# Fitting an antibody to an acidic site on a DUF4326 protein

The target is a bacterial DUF4326 domain-containing protein, and the site poses a mixed chemical problem. Glutamates crowd one helix, an arginine sits in a nearby loop, and nonpolar side chains lie among the charges. A binder has to offer polar partners to groups that are costly to strip of water while also fitting the greasy surfaces around them.

Target sequence: MSDLITQPMRIQRKRVKGWRLPANTVCVTRPGPWGNPFGSASEFNEAVECCSELRHVPEWMDFEKGQRILWIIEHMDELKGKNLACYCPPEKRCHADMLLIWSNL

Starting antibody Fv: VH: EVQLLESGGGLVQPGGSLRLSCAASGFTFSDHIMSWVRQAPGKGLEWVSAIGGLGGRTYYADSVKGRFTISRDNSKNTLYLQMNSLRAEDTAVYYCAKGNDSYYYWGQGTLVTVSS VL: DIQMTQSPSSLSASVGDRVTITCRASQSVRRFLNWYQQKPGKAPKLLIYAASYLFSGVPSRFSGSGSGTDFTLTISSLQPEDFATYYCQQNITMVIFTFGQGTKVEIK

Predicted structure:
Amino acid sequence: MSDLITQPMRIQRKRVKGWRLPANTVCVTRPGPWGNPFGSASEFNEAVECCSELRHVPEWMDFEKGQRILWIIEHMDELKGKNLACYCPPEKRCHADMLLIWSNL
Amino acid sequence: EVQLLESGGGLVQPGGSLRLSCAASGFTFSDHIMSWVRQAPGKGLEWVSAIGGLGGRTYYADSVKGRFTISRDNSKNTLYLQMNSLRAEDTAVYYCAKGNDSYYYWGQGTLVTVSS
Amino acid sequence: DIQMTQSPSSLSASVGDRVTITCRASQSVRRFLNWYQQKPGKAPKLLIYAASYLFSGVPSRFSGSGSGTDFTLTISSLQPEDFATYYCQQNITMVIFTFGQGTKVEIK
Repeated sequence: MSDLITQPMRIQRKRVKGWRLPANTVCVTRPGPWGNPFGSASEFNEAVECCSELRHVPEWMDFEKGQRILWIIEHMDELKGKNLACYCPPEKRCHADMLLIWSNL
Repeated sequence: EVQLLESGGGLVQPGGSLRLSCAASGFTFSDHIMSWVRQAPGKGLEWVSAIGGLGGRTYYADSVKGRFTISRDNSKNTLYLQMNSLRAEDTAVYYCAKGNDSYYYWGQGTLVTVSS
Repeated sequence: DIQMTQSPSSLSASVGDRVTITCRASQSVRRFLNWYQQKPGKAPKLLIYAASYLFSGVPSRFSGSGSGTDFTLTISSLQPEDFATYYCQQNITMVIFTFGQGTKVEIK
């Protein structure tokens, strides 16, 4: 199926001259608002699940990073139907993987 | 080299308790999701539980919720599974598994037998 | 829950045969699908991750393909050491995962 046929996908952003963000694509790299404030995909996913359930930043989590996560949770609907671009190679897990899934539920 | 060594298995009566341990080495333990996976004799693999590294968020299969508790001690590089209210269907080899965001490494397993 | 269904449940084959095992997910797991080999009395050994990437040290006769709901493991020329049980495993969330029921590859 078209855009309605093809599922939104993760796009590898390239660090080469002339590369451009495709249409209907949101860049989720830092320093943008969709960037992963943690060091790994698993930490990001853990933080999103925790903050989504609690609806606040838990005391053990870095407050500024937690506020970034809460913003992402609040605005996640804006990603619905959009491809997500990150630098990670295709075989490596990235925070974009679960953002893609969560935003299209 | 990644090494995972499970221990604490044994024979226990229904309703009893056991605590499994998994000693980890060869990687920065606190950076990784850790999981328990079990395999009943002659059966397939079943995911049991996982624990995240960041805040220690825990996840359980429906079959063990309320009876099993996963935990970790990052200072000792050790993963635990506290198993309470054990049932005959919990009889299995229990594997410790380490994730690295892409795939998993497995320990050798420890046998838990729940029999009266 | 995402259910993983393997086909066939078992097969008999000879050394040198091409073997194909399939795995179907009840909903899309994109390409987050692993394949494992398990021999009796041993822990599962990773063969393929992310649907098609060969794990380090795994012989090139093993290959994986597919995305979404349908996945295939192929052994191009079966060797004596390949008689084992094979499992697919979805890993879309990286924390909650499910396995196929397994496919036993037996000597003919």

Binder residues carry the prefix HC (heavy chain) or LC (light chain), and unprefixed residues belong to the target. Numbering is sequential along each chain and follows no antibody convention. All structures and effects on binding described here are computed, and none has been tested by experiment.

## 1. HC G52K

HC G52, in CDR-H2, only grazes the target's E46. Swapped into the starting design, the lysine is predicted to impair binding.

HC K52 rests against E46 and forms a salt bridge with E49, but the backbone hydrogen bond from HC G53 to E46 disappears, as do the contacts of HC I33 with S42 and HC R57 with E46. Making room for a long side chain probably costs more than the charge pair returns.

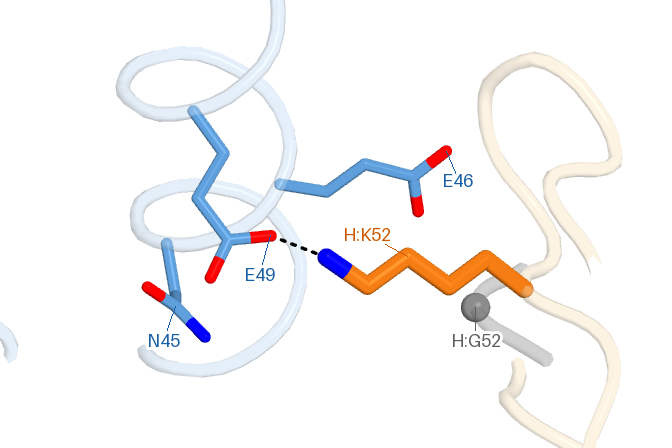
HC G52K beside target N45, E46 and E49, with the old side chain in gray, the new one in orange and target residues in blue. Each close-up shows one of several predicted models, with close polar atoms joined by dashes; the description keeps to bonds found in a majority of the models.

## 2. HC D101Q

HC D101, in CDR-H3, lies against the target's R93. The thing to know about HC D101Q is that it greatly weakens the predicted interaction.

The variant has no reliable modeled pose, so its contacts cannot be read. Glutamine is longer and uncharged, and a short acid plausibly suits the space near this arginine better.

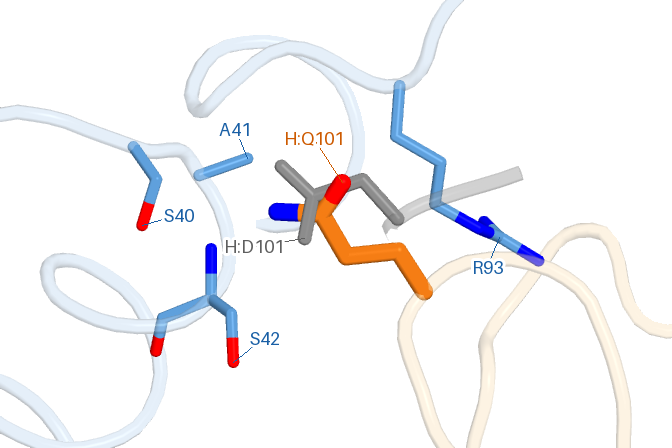
HC D101Q with target S40, A41, S42 and R93.

## 3. LC F32V

The ring of LC F32, in CDR-L1, covers the target's R93 and D97. Against the target, the valine form is expected to perform far worse than the best design so far.

No trustworthy placement emerges. An aromatic face can lie along an arginine side chain, and a short, branched valine probably cannot supply that surface.

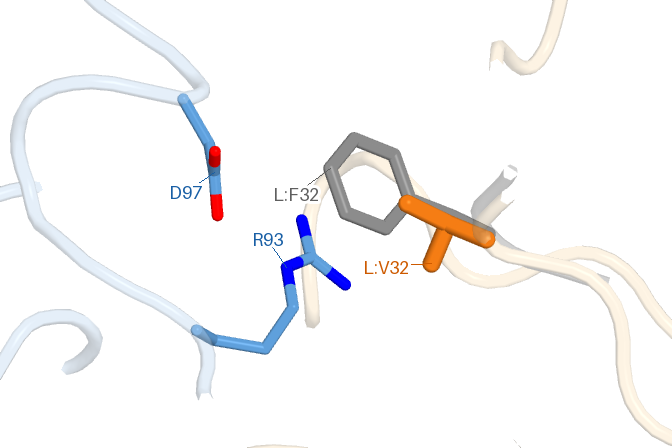
LC F32V, laid onto the earlier design's pose, with target R93 and D97.

## 4. LC M94N

LC M94, in CDR-L3, touches the target's A41, S42 and R93. Think of LC M94N as a large downgrade to predicted binding.

The binder's position on the target becomes uncertain. Asparagine is shorter and more polar than methionine, so it may leave this space poorly filled.

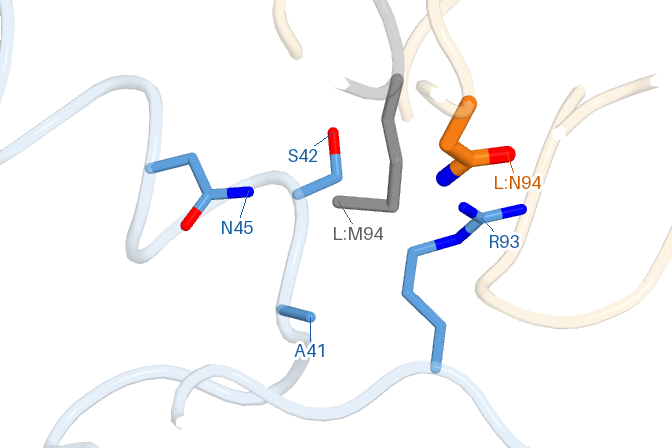
LC M94N with target A41, S42, N45 and R93.

## 5. LC M94I

This mutation puts another hydrophobic residue where methionine meets A41, S42 and R93. Carrying LC M94I, the binder forms a predicted interaction that is far weaker than that of the best design so far.

Again the pose is unresolved. With both a polar and a nonpolar replacement faring badly, the likely requirement is methionine's long, flexible, unbranched shape.

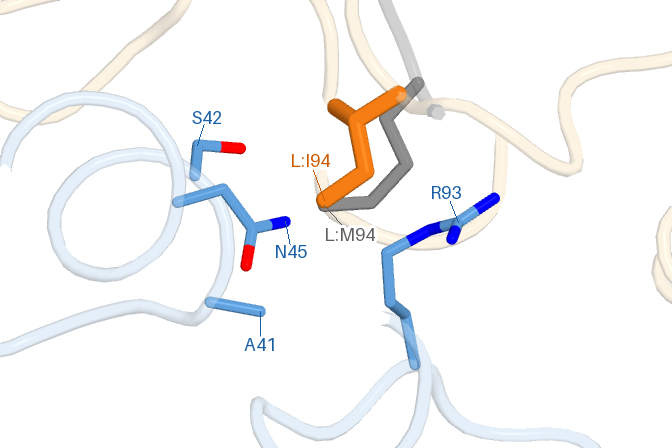
LC M94I with target A41, S42, N45 and R93.

## 6. LC F32S

Here a small polar residue replaces the ring over R93 and D97. Swapped into the best design so far, LC F32S impairs modeled binding.

The serine hydrogen-bonds to R93, but the ring's packing is gone, and HC I33 and LC M94 both lose touch with S42. The new bond may explain why serine fares less badly than valine, yet neither seems to replace the broad aromatic surface.

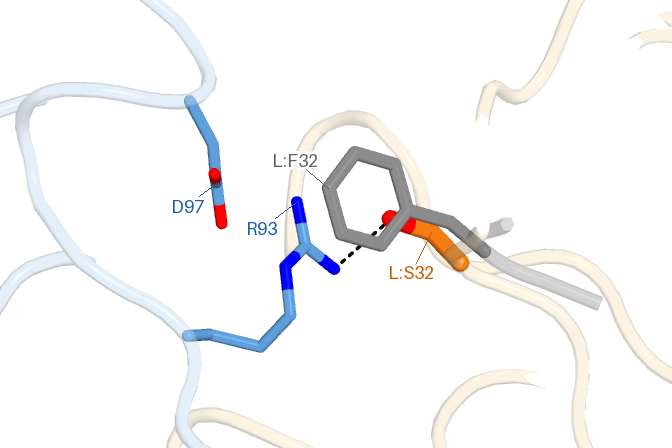
LC F32S with target R93 and D97.

## 7. HC L54M

HC L54, in CDR-H2, nestles among the target's F38, E43, E46, A47 and W60, and its backbone hydrogen-bonds to E46. The thing to know about HC L54M is that it is predicted to weaken the interaction sharply.

The complex cannot be modeled with confidence. Leucine's compact, forked end may fit this hollow in a way that a straight chain cannot, so similar hydrophobicity is no guarantee.

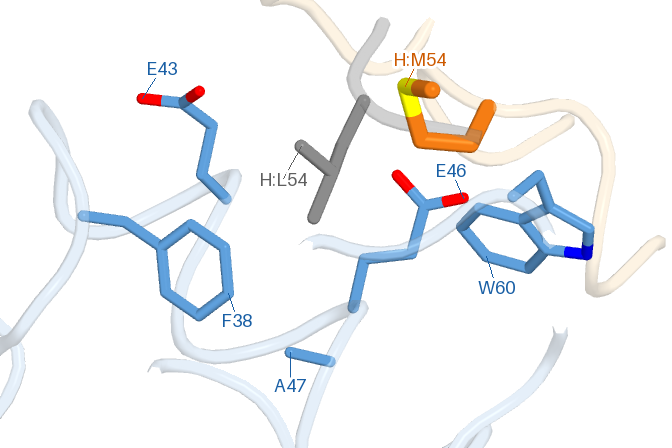
HC L54M with target F38, E43, E46, A47 and W60.

## 8. LC Y53F

LC Y53, in CDR-L2, leans on the target's E91. Against the target, the phenylalanine form is computed to perform worse than the best design so far.

The ring still meets E91, so the contacts do not explain the loss. The hydroxyl may simply suit these charged surroundings.

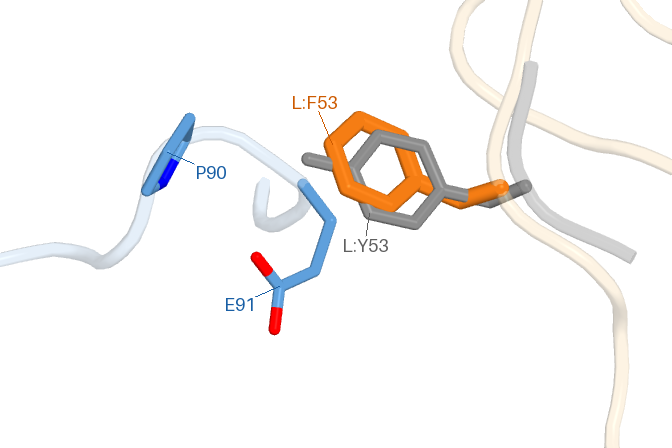
LC Y53F with target P90 and E91.

## 9. LC I92F

LC I92, in CDR-L3, touches the target's I101 and hydrogen-bonds to R93 through its backbone. Think of LC I92F as a downgrade to expected binding.

Phenylalanine keeps both interactions, but LC R30 loses its hydrogen bond to the backbone of P8. The larger ring may disturb its neighbors, though the cause is uncertain.

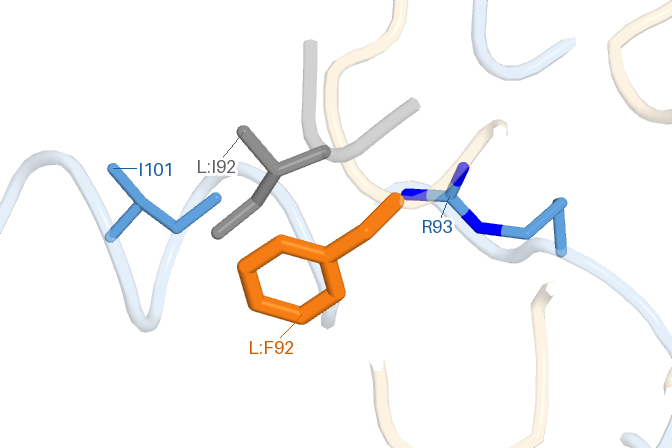
LC I92F with target R93 and I101.

## 10. HC G55S

HC G55, in CDR-H2, contributes only a backbone hydrogen bond to E46. Carrying HC G55S, the binder forms a predicted interaction that is stronger than that of the best design so far, and the mutation is carried forward.

Serine retains the backbone bond, adds a side-chain hydrogen bond to E46, and fits against E46 and W60. A small hydroxyl donor suits a carboxylate, and this apparently outweighs the contacts that HC G56 and HC R57 lose with E46. HC D101 also gains hydrogen bonds to the backbone of A41 and S42, but these appear in steps 1, 6 and 9 too, so they are unlikely to explain the gain alone.

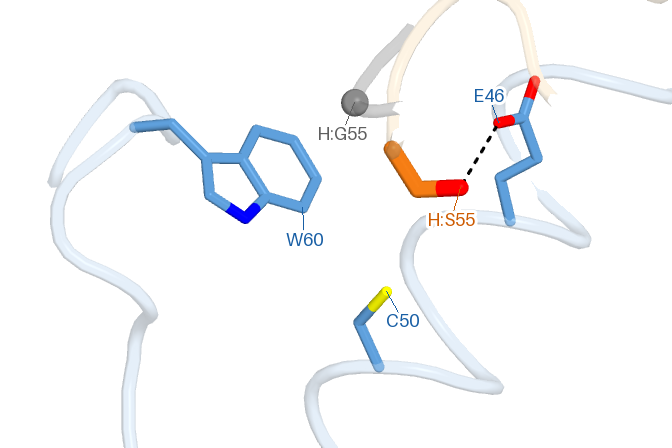
HC G55S with target E46, C50 and W60.

## 11. HC G52K

With HC S55 in place, lysine again replaces the glycine that skims E46. Swapped into the best design so far, HC G52K is predicted to impair binding severely.

The salt bridge to E49 returns, while HC G53 loses its bond to E46, HC L54 its contact with A47, and HC R57 its contact with C50. The lysine seems to unseat the loop around it.

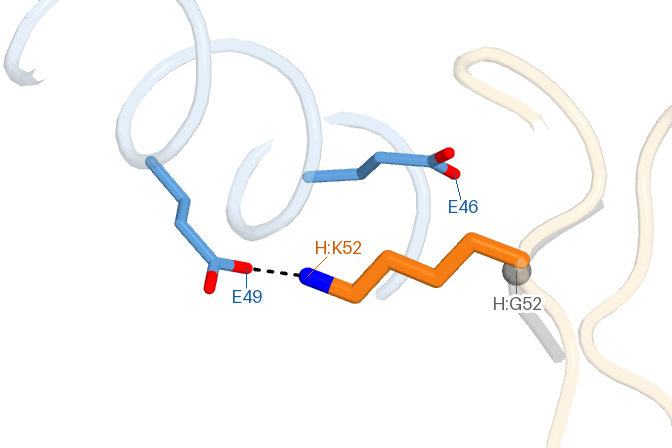
HC G52K with target E46 and E49.

## 12. LC R30K

In the best design so far, LC R30 of CDR-L1 touches only the target's I101. The thing to know about LC R30K is that it leaves the predicted interaction about the same, so arginine stays.

Lysine also rests on I101. The two residues offer similar hydrocarbon stems, which suggests that arginine's particular head group adds little here.

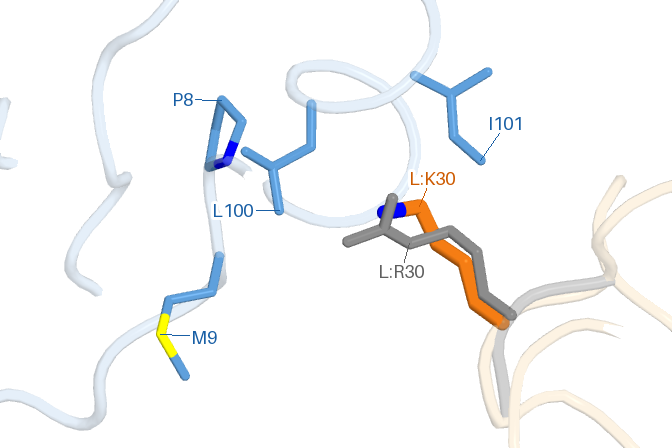
LC R30K with target P8, M9, L100 and I101.

## 13. LC R30Y

This step trades the same arginine on I101 for an uncharged aromatic residue. Against the target, the tyrosine form is predicted to perform better than the best design so far, and it is kept alongside HC S55.

Tyrosine still contacts I101, and HC D101 stops packing against A41, so no new partner accounts for the gain. A rigid ring may cover the nonpolar isoleucine better than either flexible, charged chain.

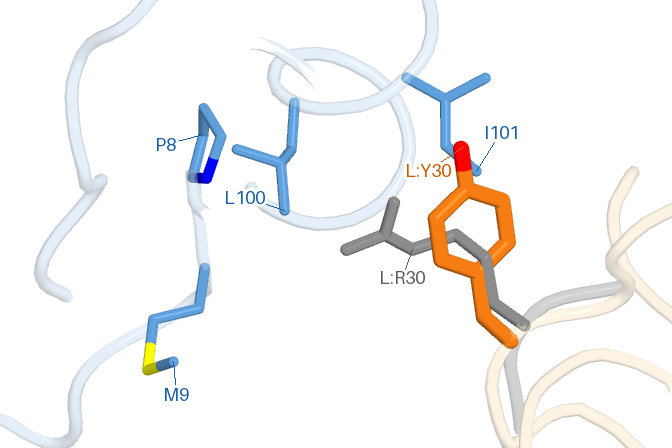
LC R30Y with target P8, M9, L100 and I101.

## 14. HC G52K

The glycine at the edge of E46 becomes lysine in a binder that now has both HC S55 and LC Y30. Think of HC G52K as a downgrade to modeled binding here as well.

Lysine pairs with E49, and the HC G53 bond to E46 and the HC L54 contact with A47 are lost. That backbone bond breaks in every background tried, which points to a local problem of fit.

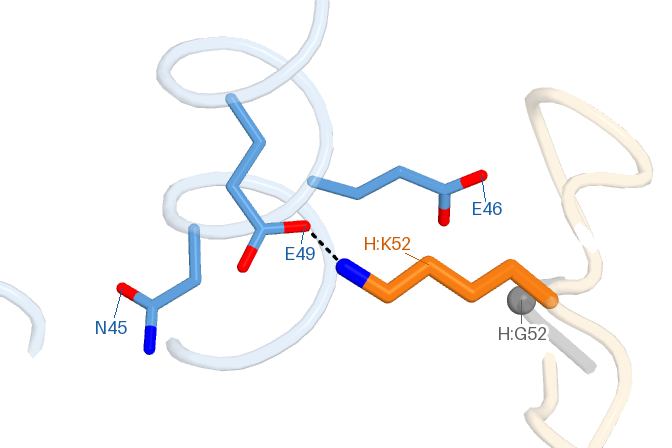
HC G52K with target N45, E46 and E49.

## 15. LC I92L

This mutation moves the branch point of LC I92, which touches I101 and makes a backbone bond to R93. Carrying LC I92L, the binder forms a predicted interaction that roughly matches that of the best design so far, and isoleucine is retained.

Leucine keeps the backbone bond but no longer reaches I101. Since phenylalanine keeps that contact and fares worse, modest size may matter more here than touching I101.

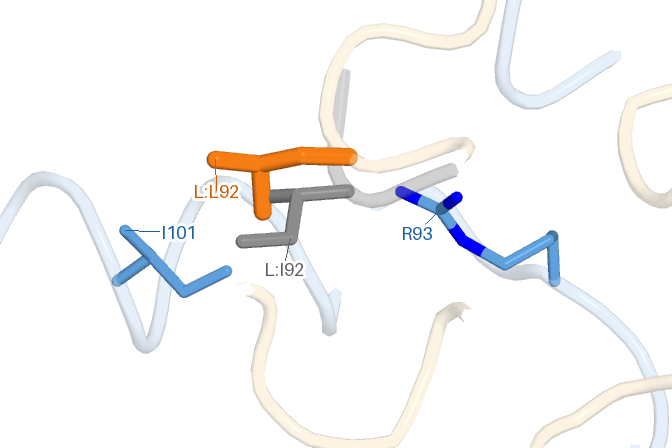
LC I92L with target R93 and I101.

## What the predictions favor

The best design overall combines HC G55S and LC R30Y. It is predicted to bind far better than the starting antibody, and its interface is modeled with confidence.

Final sequence: VH: EVQLLESGGGLVQPGGSLRLSCAASGFTFSDHIMSWVRQAPGKGLEWVSAIGGLSGRTYYADSVKGRFTISRDNSKNTLYLQMNSLRAEDTAVYYCAKGNDSYYYWGQGTLVTVSS VL: DIQMTQSPSSLSASVGDRVTITCRASQSVYRFLNWYQQKPGKAPKLLIYAASYLFSGVPSRFSGSGSGTDFTLTISSLQPEDFATYYCQQNITMVIFTFGQGTKVEIK

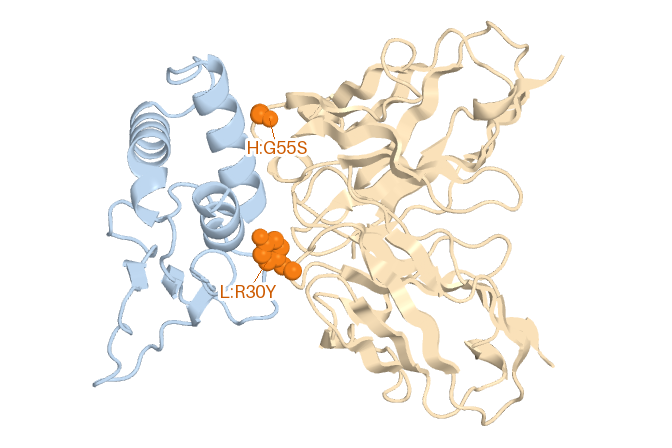
The final complex, with the target in pale blue, the binder in pale orange and the side chains that differ from the start as orange spheres.

On the acidic helix, the predictions favor a close-fitting CDR-H2: glycine at HC 52, leucine at HC 54 against F38 and W60, and a small hydroxyl donor at HC 55 for E46. HC R57 and HC Y59, which were not varied, partner E53 and E49.

Around the target's R93, they favor a short acid at HC 101, an aromatic ring at LC 32 and flexible methionine at LC 94. Tyrosine is preferred at LC 53 beside E91 and at LC 30 against I101, while LC 92 accepts isoleucine or leucine.

The changes to avoid are forcing lysine into HC 52 for the sake of a salt bridge, shrinking LC 32, putting a ring at LC 92, and assuming that one hydrophobic shape can stand in for another at HC 54 or LC 94.